# Nanobody mutations against a bacterial sigma-54 factor interaction domain

The target was a bacterial Sigma-54 factor interaction domain-containing protein.

Target sequence: MGFFLRATNMRKGRNVTEVTPLAMEAMQRYDWPGNIRELSNAIERAVIFCDGKSIDLPDLPRDVSMPHS

Starting nanobody, numbered sequentially along the chain: QVQLQESGGGLVAAGGSLRLSCAASGNFLGALAMGWYRQAPGKERELVASISSTGSTDYADSVKGRFTISRDNAKNTVYLAMASLKPEDTAVYYCAAIIVFRPRDYYYSYKVGEYWGQGTQVTVSS

The predicted pose of the binder on its target:
């Protein structure tokens, strides 16, 4: 029962990434109406945009980075 | 490092109730979102319910009205109250969280990662 589950936990290391203070502030302020799925998708996309650098404010979806614009 | 610990699974008769808990522990700032996925034998893993740090919730259509997700931010714990359980709810339930880590000093970036628990079995007998 538990062996496959432990392997699943190891896959999560791919999604550990660095985020700038400005991007983190925006992520913490946003309500995330699509919840964990929306948040995961935003991070996956931002990882591609940041091209190996820290996720910065422009790498986040517009609704997250500019919620009042 | 971060660990997610599920509890509350077990065997229950159809129509019964269970309450799952998942506590996040380790050195971190908090969770931007926490939730529950499930996987039945021979099926794909599916999102059951999730809750954001601001309290916004999302549910799979198959569990709406029967399951309730909640969280205690002070304890970094998420709960899934499951009522009116059906045999088709039988699955391994996994806790998941998107966790934010504290920077070592003010010049370094924050870290964010996705974490999963090891799962807890829920079996609903007919």
């Amino acid at each position: 029962m538990g062996f496959f589950l432990r392997a699943t936990n190891m896959r999560k290391g791919r999604n550990v990434t660095e985020v700038t203070p400005l991007a983190m502030e925006a992520m913490q302020r946003y309500d995330w109406p699509g919840n964990i799925r929306e948040l995961s998708n935003a991070i996956e996309r931002a990882v591609i945009f940041c091209d190996g650098k820290s996720i910065d404010l422009p790498d986040l979806p517009r609704d997250v980075s500019m919620p009042h614009s | 490092q971060v660990q997610l610990q599920e509890s509350g699974g077990g065997l229950v008769a159809a129509g019964g109730s269970l309450r799952l808990s998942c506590a996040a522990s380790g050195n971190f700032l908090g969770a931007l979102a926490m939730g529950w996925y499930r996987q039945a034998p021979g099926k794909e893993r599916e999102l059951v319910a999730s809750i954001s740090s601001t309290g916004s919730t999302d549910y799979a259509d198959s569990v709406k009205g029967r399951f309730t997700i909640s969280r205690d931010n002070a304890k970094n714990t998420v709960y899934l109250a499951m009522a009116s359980l059906k045999p088709e709810d039988t699955a391994v339930y996994y806790c998941a969280a998107i966790i934010v880590f504290r920077p070592r000093d003010y010049y370094y970036s924050y870290k964010v990662g996705e974490y999963w628990g090891q799962g807890t079995q829920v079996t609903v007998s007919s």

All structures and binding effects described here were computed, and none were measured.

## CDR1, CDR2 and the CDR3 strand

Round 1 tested G35Y/S50G/T54S/S109A, which was disfavored by the calculation. In the parent, the starting nanobody, S50 had hydrogen-bonded to target N35, T54 to the backbone of target D31, and S109 to target S54. Glycine and alanine removed two of those hydroxyls, while tyrosine added bulk near target I36. No reliable pose emerged to separate these effects.

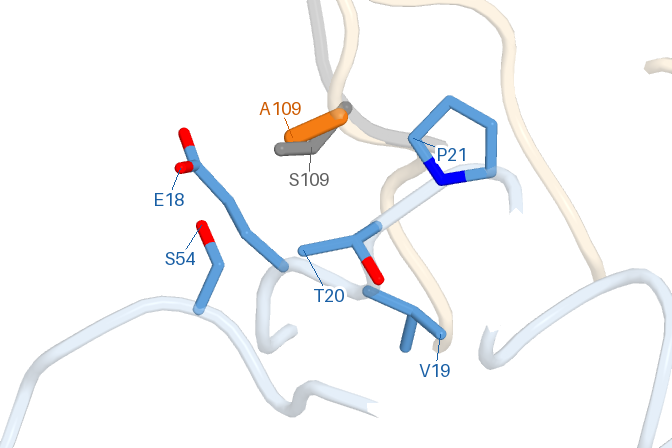
S109A near target E18, V19, P21 and S54, with the old side chain gray, the new one orange and target residues blue. Only one of the repeated predictions is pictured each time, with dashes for its possible hydrogen bonds; the text goes by what most predictions agree on, which may be fewer bonds.

With G35L/S109K in round 2, the modelled interaction got much weaker, and the complex could not be placed with confidence. Binder G35 in CDR1 had only grazed target I36. A larger side chain had now accompanied a setback twice, suggesting limited room there, but both rounds also replaced S109.

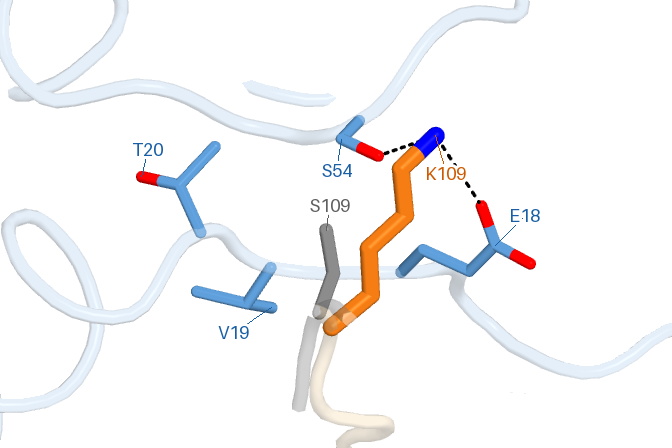
S109K beside target E18, V19, T20 and S54.

Round 3 made K111E in CDR3 and scored level with the parent, which was retained. The lysine had packed against target E18; the glutamate leaned on target V16, with its negative charge close to that of E18. Binder L32 lost its contact with target M27, and S109 its hydrogen bond. The charge reversal seemed to matter little.

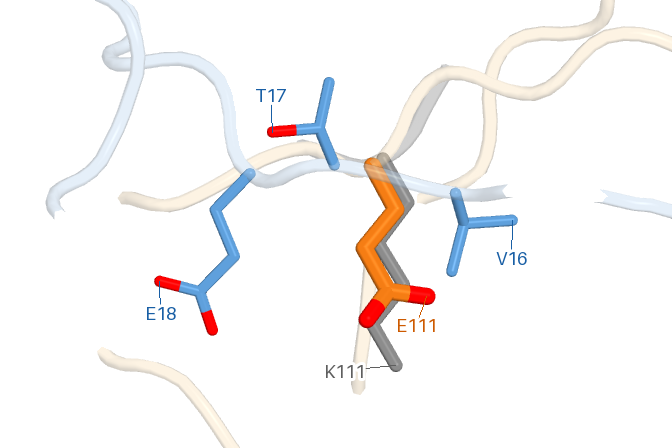
K111E beside target V16, T17 and E18.

S50R/S52H/S56G/S109G, in round 4, was a far poorer predicted binder. The three CDR2 serines had all hydrogen-bonded to target N35 through side chain or backbone, and S52 also to the backbone of target D31. Arginine and histidine may have crowded this patch, though the pose was too uncertain to tell.

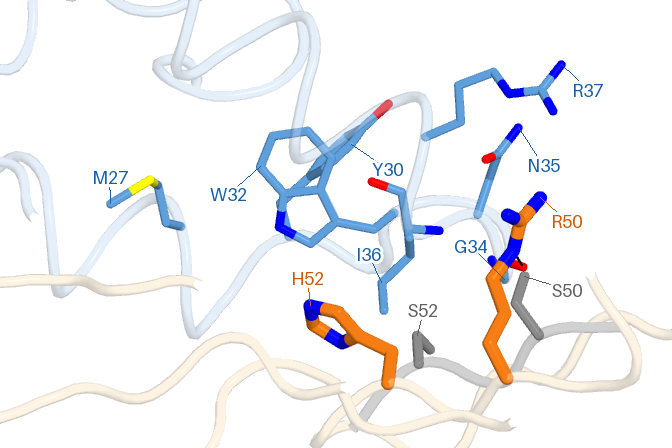
S50R and S52H near target W32, N35, I36 and R37.

In round 5, M34E in CDR1 had essentially no predicted effect and was not kept. Methionine and glutamate alike only brushed target I36. Hydrogen bonds from binder S50, I51 and T54 to the target disappeared, and the contacts did not explain why this cost so little.

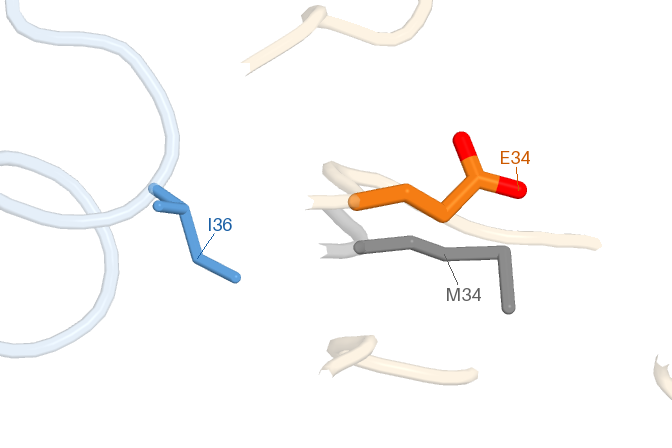
M34E with target I36.

Round 6, D58G/A96N/Y110W/G113N, scored far below the parent and gave no dependable pose. Binder Y110 had paired its backbone with target V19 and rested against P21 and M24, where tryptophan might have fitted poorly. However, glycine also removed the side chain by which D58 touched target N35, and both asparagines enlarged small residues at the fringe of the interface.

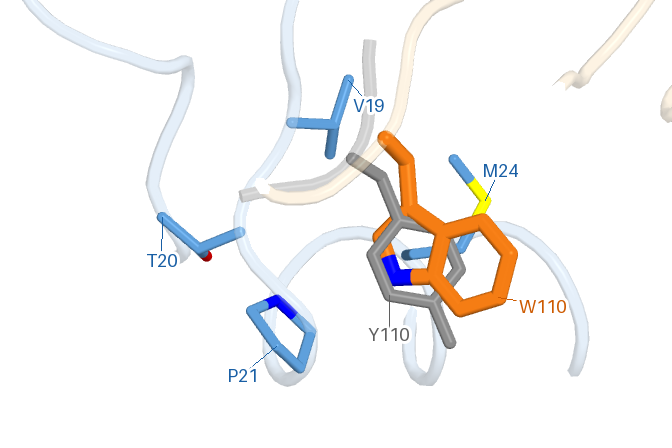
Y110W among target V19, T20, P21 and M24.

The calculation was indifferent to S109T in round 7, so serine stayed. Threonine gave up the hydrogen bond to target S54 and made only light contact with it, E18 and V19. That bond therefore appeared dispensable, and its loss was unlikely to explain the earlier setbacks alone.

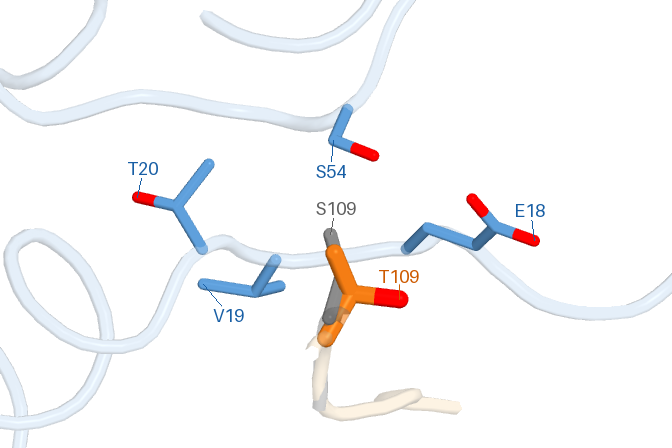
S109T beside target E18, V19, T20 and S54.

For S52D/S56Y/V100A/G113R in round 8, the predicted effect was strongly negative. With no trustworthy pose, the causes could only be inferred from the parent. Aspartate brought a like charge toward target D31, alanine shortened a side chain that had packed on target M24, and tyrosine and arginine added considerable bulk.

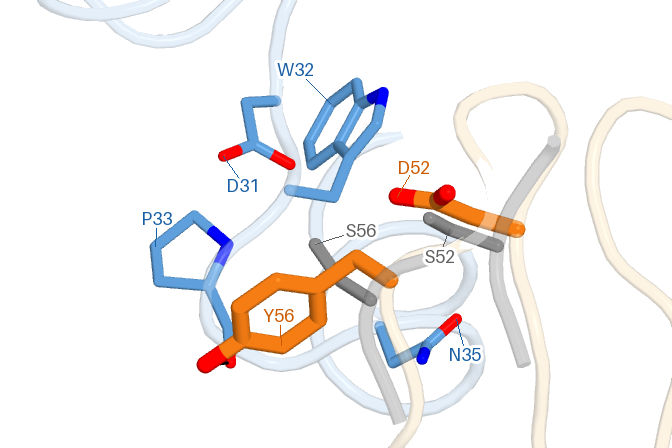
S56Y and S52D near target D31, W32, P33 and N35.

Round 9 paired D58G/E114K, and the modelled interaction got weaker, again without a settled pose. Binder D58 had packed on target N35, while E114 had lightly touched target N15 and S40. Either the lost CDR2 side chain or the reversed CDR3 charge could have been responsible.

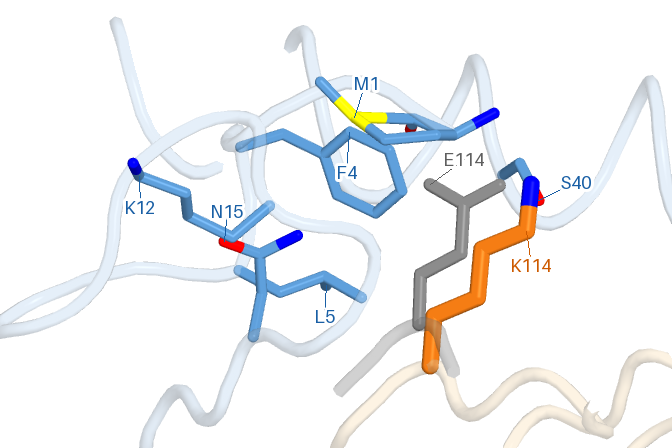
E114K near target F4, K12, N15 and S40.

## The surface from M24 to L39

S52M, tested alone in round 10, was favored by the calculation. The serine had hydrogen-bonded to target N35 and the D31 backbone; methionine instead packed against target W32, N35, I36 and L39. Its flexible, nonpolar side chain plausibly suited this largely hydrophobic pocket better than a hydroxyl. The gain came even though binder L32 lost contact with target M27 and Q28, and S50 stopped packing on N35. This design became the parent.

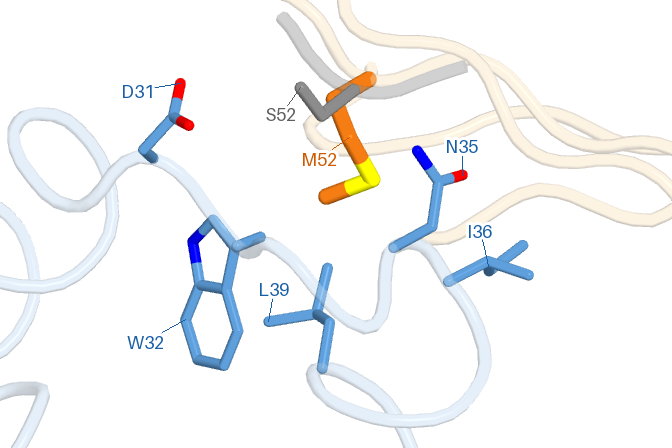
S52M with target D31, W32, N35, I36 and L39.

Round 11 introduced L32Y/T54I/D58E/V100F, a poorer predicted binder than the new parent. Binder Y32 kept leucine's contact with target L39 and added hydrogen bonds to W32 and the M27 backbone. F100 extended from target M24 to M27 and Q28, E58 formed a salt bridge with target R37, and I54 merely grazed D31. Against these additions, binder M52 lost its packing on L39. The larger rings may have disturbed the methionine's fit, though no mutation was isolated.

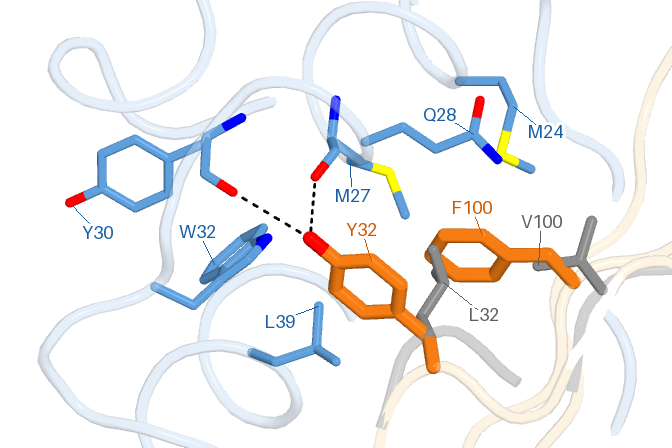
L32Y and V100F near target M24, M27, Q28, W32 and L39.

S56R/Y108H made no appreciable predicted difference in round 12 and was set aside. Arginine kept the backbone hydrogen bond to target N35, added a salt bridge with D31 and packed on P33. Histidine, like the tyrosine before it, hardly engaged the target. The salt bridge may have been too exposed to water to contribute much.

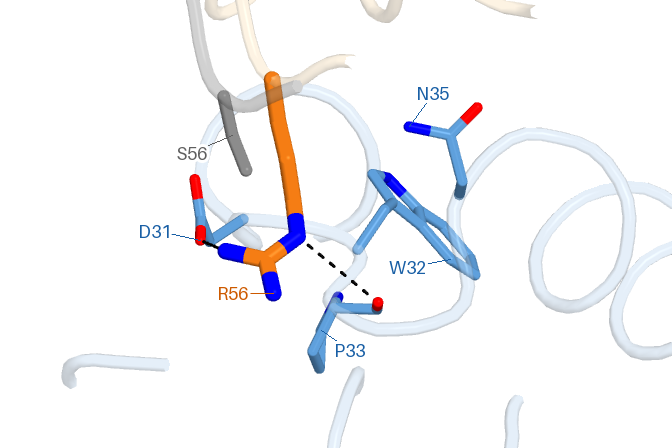
S56R with target D31, W32, P33 and N35.

## The edge from R14 to V19 and neighboring contacts

In round 13, D58Y/P103S/D105S/K111E scored above the parent. Binder P103 and D105 had made no lasting target contact, whereas both serines hydrogen-bonded to target E18, and binder Y106 now packed against it too. E111 touched target V16 and E18 despite the like charge, and Y58 kept the packing on N35. Binder L32 gained contact with target M24 and Q28, while S50 and S56 lost their hydrogen bonds to N35.

Neutral hydroxyls around an acidic residue offered a reasonable explanation, but the credit belonged to the set, particularly as K111E alone had been neutral earlier. All four mutations were carried forward.

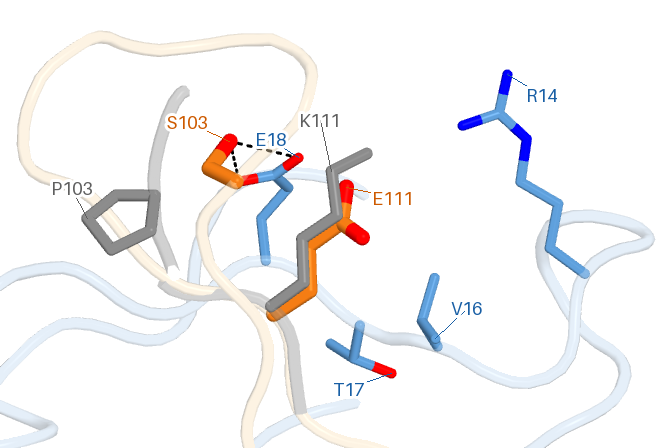
K111E and P103S near target R14, V16, T17 and E18.

The predicted effect of M34E/Y108G in round 14 was positive, and the pair entered the parent. Position 34 still only skimmed target I36, and position 108 target P21, so the contacts did not explain the gain. M34E had been neutral in the starting design, leaving the glycine, the combination or the changed background as possible causes.

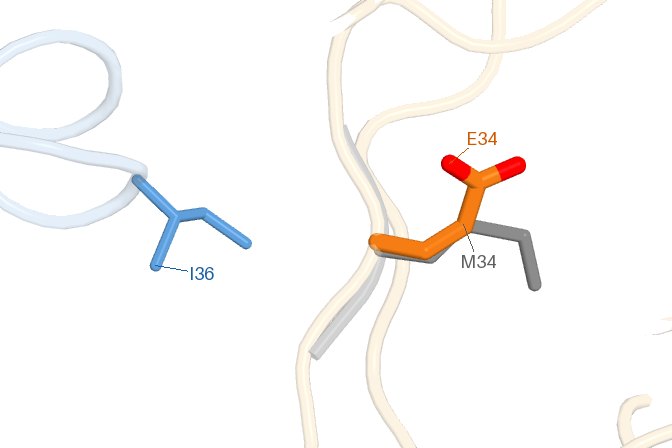
M34E alongside target I36.

Round 15 tried S53M/R104N/V112T/G113S and was disfavored by the calculation. Binder M53 gained packing on target Q28, S113 hydrogen-bonded to the backbone of target N15, and T112 kept valine's contacts with T17 and V19. N104 no longer reached target R14, which the arginine had packed against despite their shared charge. Also lost were the E111 salt bridge to R14, F101 packing on V16 and an S109 hydrogen bond to the V19 backbone, all present in this parent. Loosening of CDR3 along this edge may have outweighed the additions.

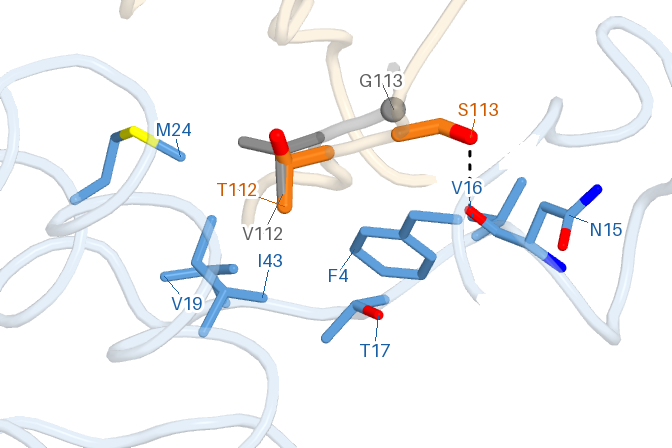
V112T and G113S near target N15, V16, T17 and V19.

V100I/R104P/V112L/E114L weakened the modelled interaction in round 16. Binder L112 kept the backbone pairing with target T17 and spread from V19 to F4, M24, M27 and I43, while I100 added target Q28 to its contact with M24. L114 packed on target F3 and F4 but gave up glutamate's hydrogen bond to the G2 backbone. P104 lost target R14, and binder I98 lost target S40. Broader hydrophobic contact was thus no guarantee of improvement, and the loss of R104 was a possible cause shared with the previous round.

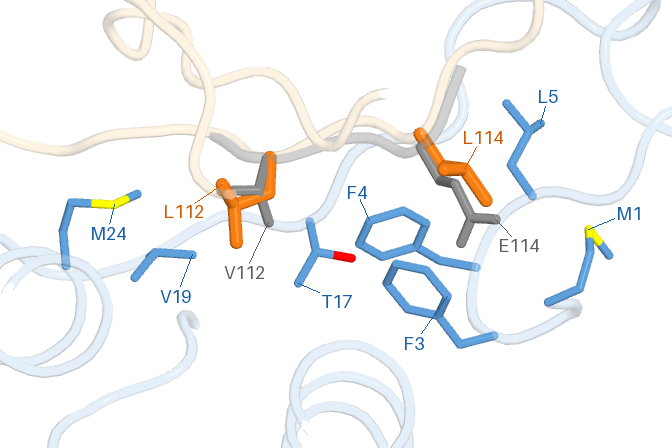
V112L and E114L near target F3, F4, T17, V19 and M24.

Round 17 combined S50V/G113M and scored far below the parent, with no credible pose. Binder S50 had packed on target I36, and G113 had sat lightly against target N15 and V16. Both sites may have had little spare room, since every replacement at either came in a disfavored design, although always with other mutations.

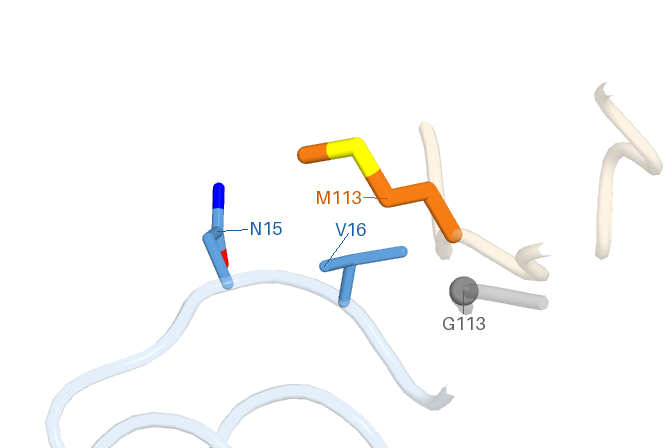
G113M beside target N15 and V16.

## The assembled interface

The best design was the one from round 14, carrying M34E/S52M/D58Y/P103S/D105S/Y108G/K111E. It was a far better predicted binder than the starting nanobody, with a confidently modelled interface.

Final sequence: QVQLQESGGGLVAAGGSLRLSCAASGNFLGALAEGWYRQAPGKERELVASIMSTGSTYYADSVKGRFTISRDNAKNTVYLAMASLKPEDTAVYYCAAIIVFRSRSYYGSYEVGEYWGQGTQVTVSS

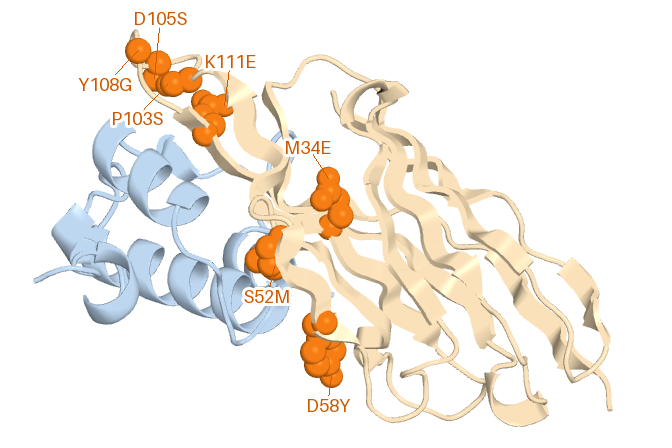
The whole final complex, with the target pale blue, the binder pale orange and side chains that differ from the start as orange spheres.

The predictions favored nonpolar side chains of moderate size over the target's hydrophobic face. The clearest case was binder M52 against target W32, I36 and L39, the only gain traced to a single mutation. Binder L32, A33, L47, I98 and V100 covered the surrounding surface from target M24 to I43. At its rim, the hydroxyls of binder T54 and S56 met target D31, and Y58 packed on N35 and hydrogen-bonded to R37.

Along the target's edge, the favored design paired the backbones of binder Y110 and V112 with target V19 and T17, with the tyrosine ring on P21 and M24. It offered target E18 a small hydrogen-bond donor at binder position 103 and an aromatic neighbor at 106. It also placed E111 and R104 against target R14, and E114 by the G2 backbone.

The calculations argued against enlarging binder G35, S50 or G113, stripping position 58 to glycine, replacing R104, or adding bulk at 32, 100 and 112, though all of these cautions came from combined mutations. Designs that added salt bridges to target D31 or R37 brought no predicted gain, so extra contacts alone were a poor guide to what this target favored.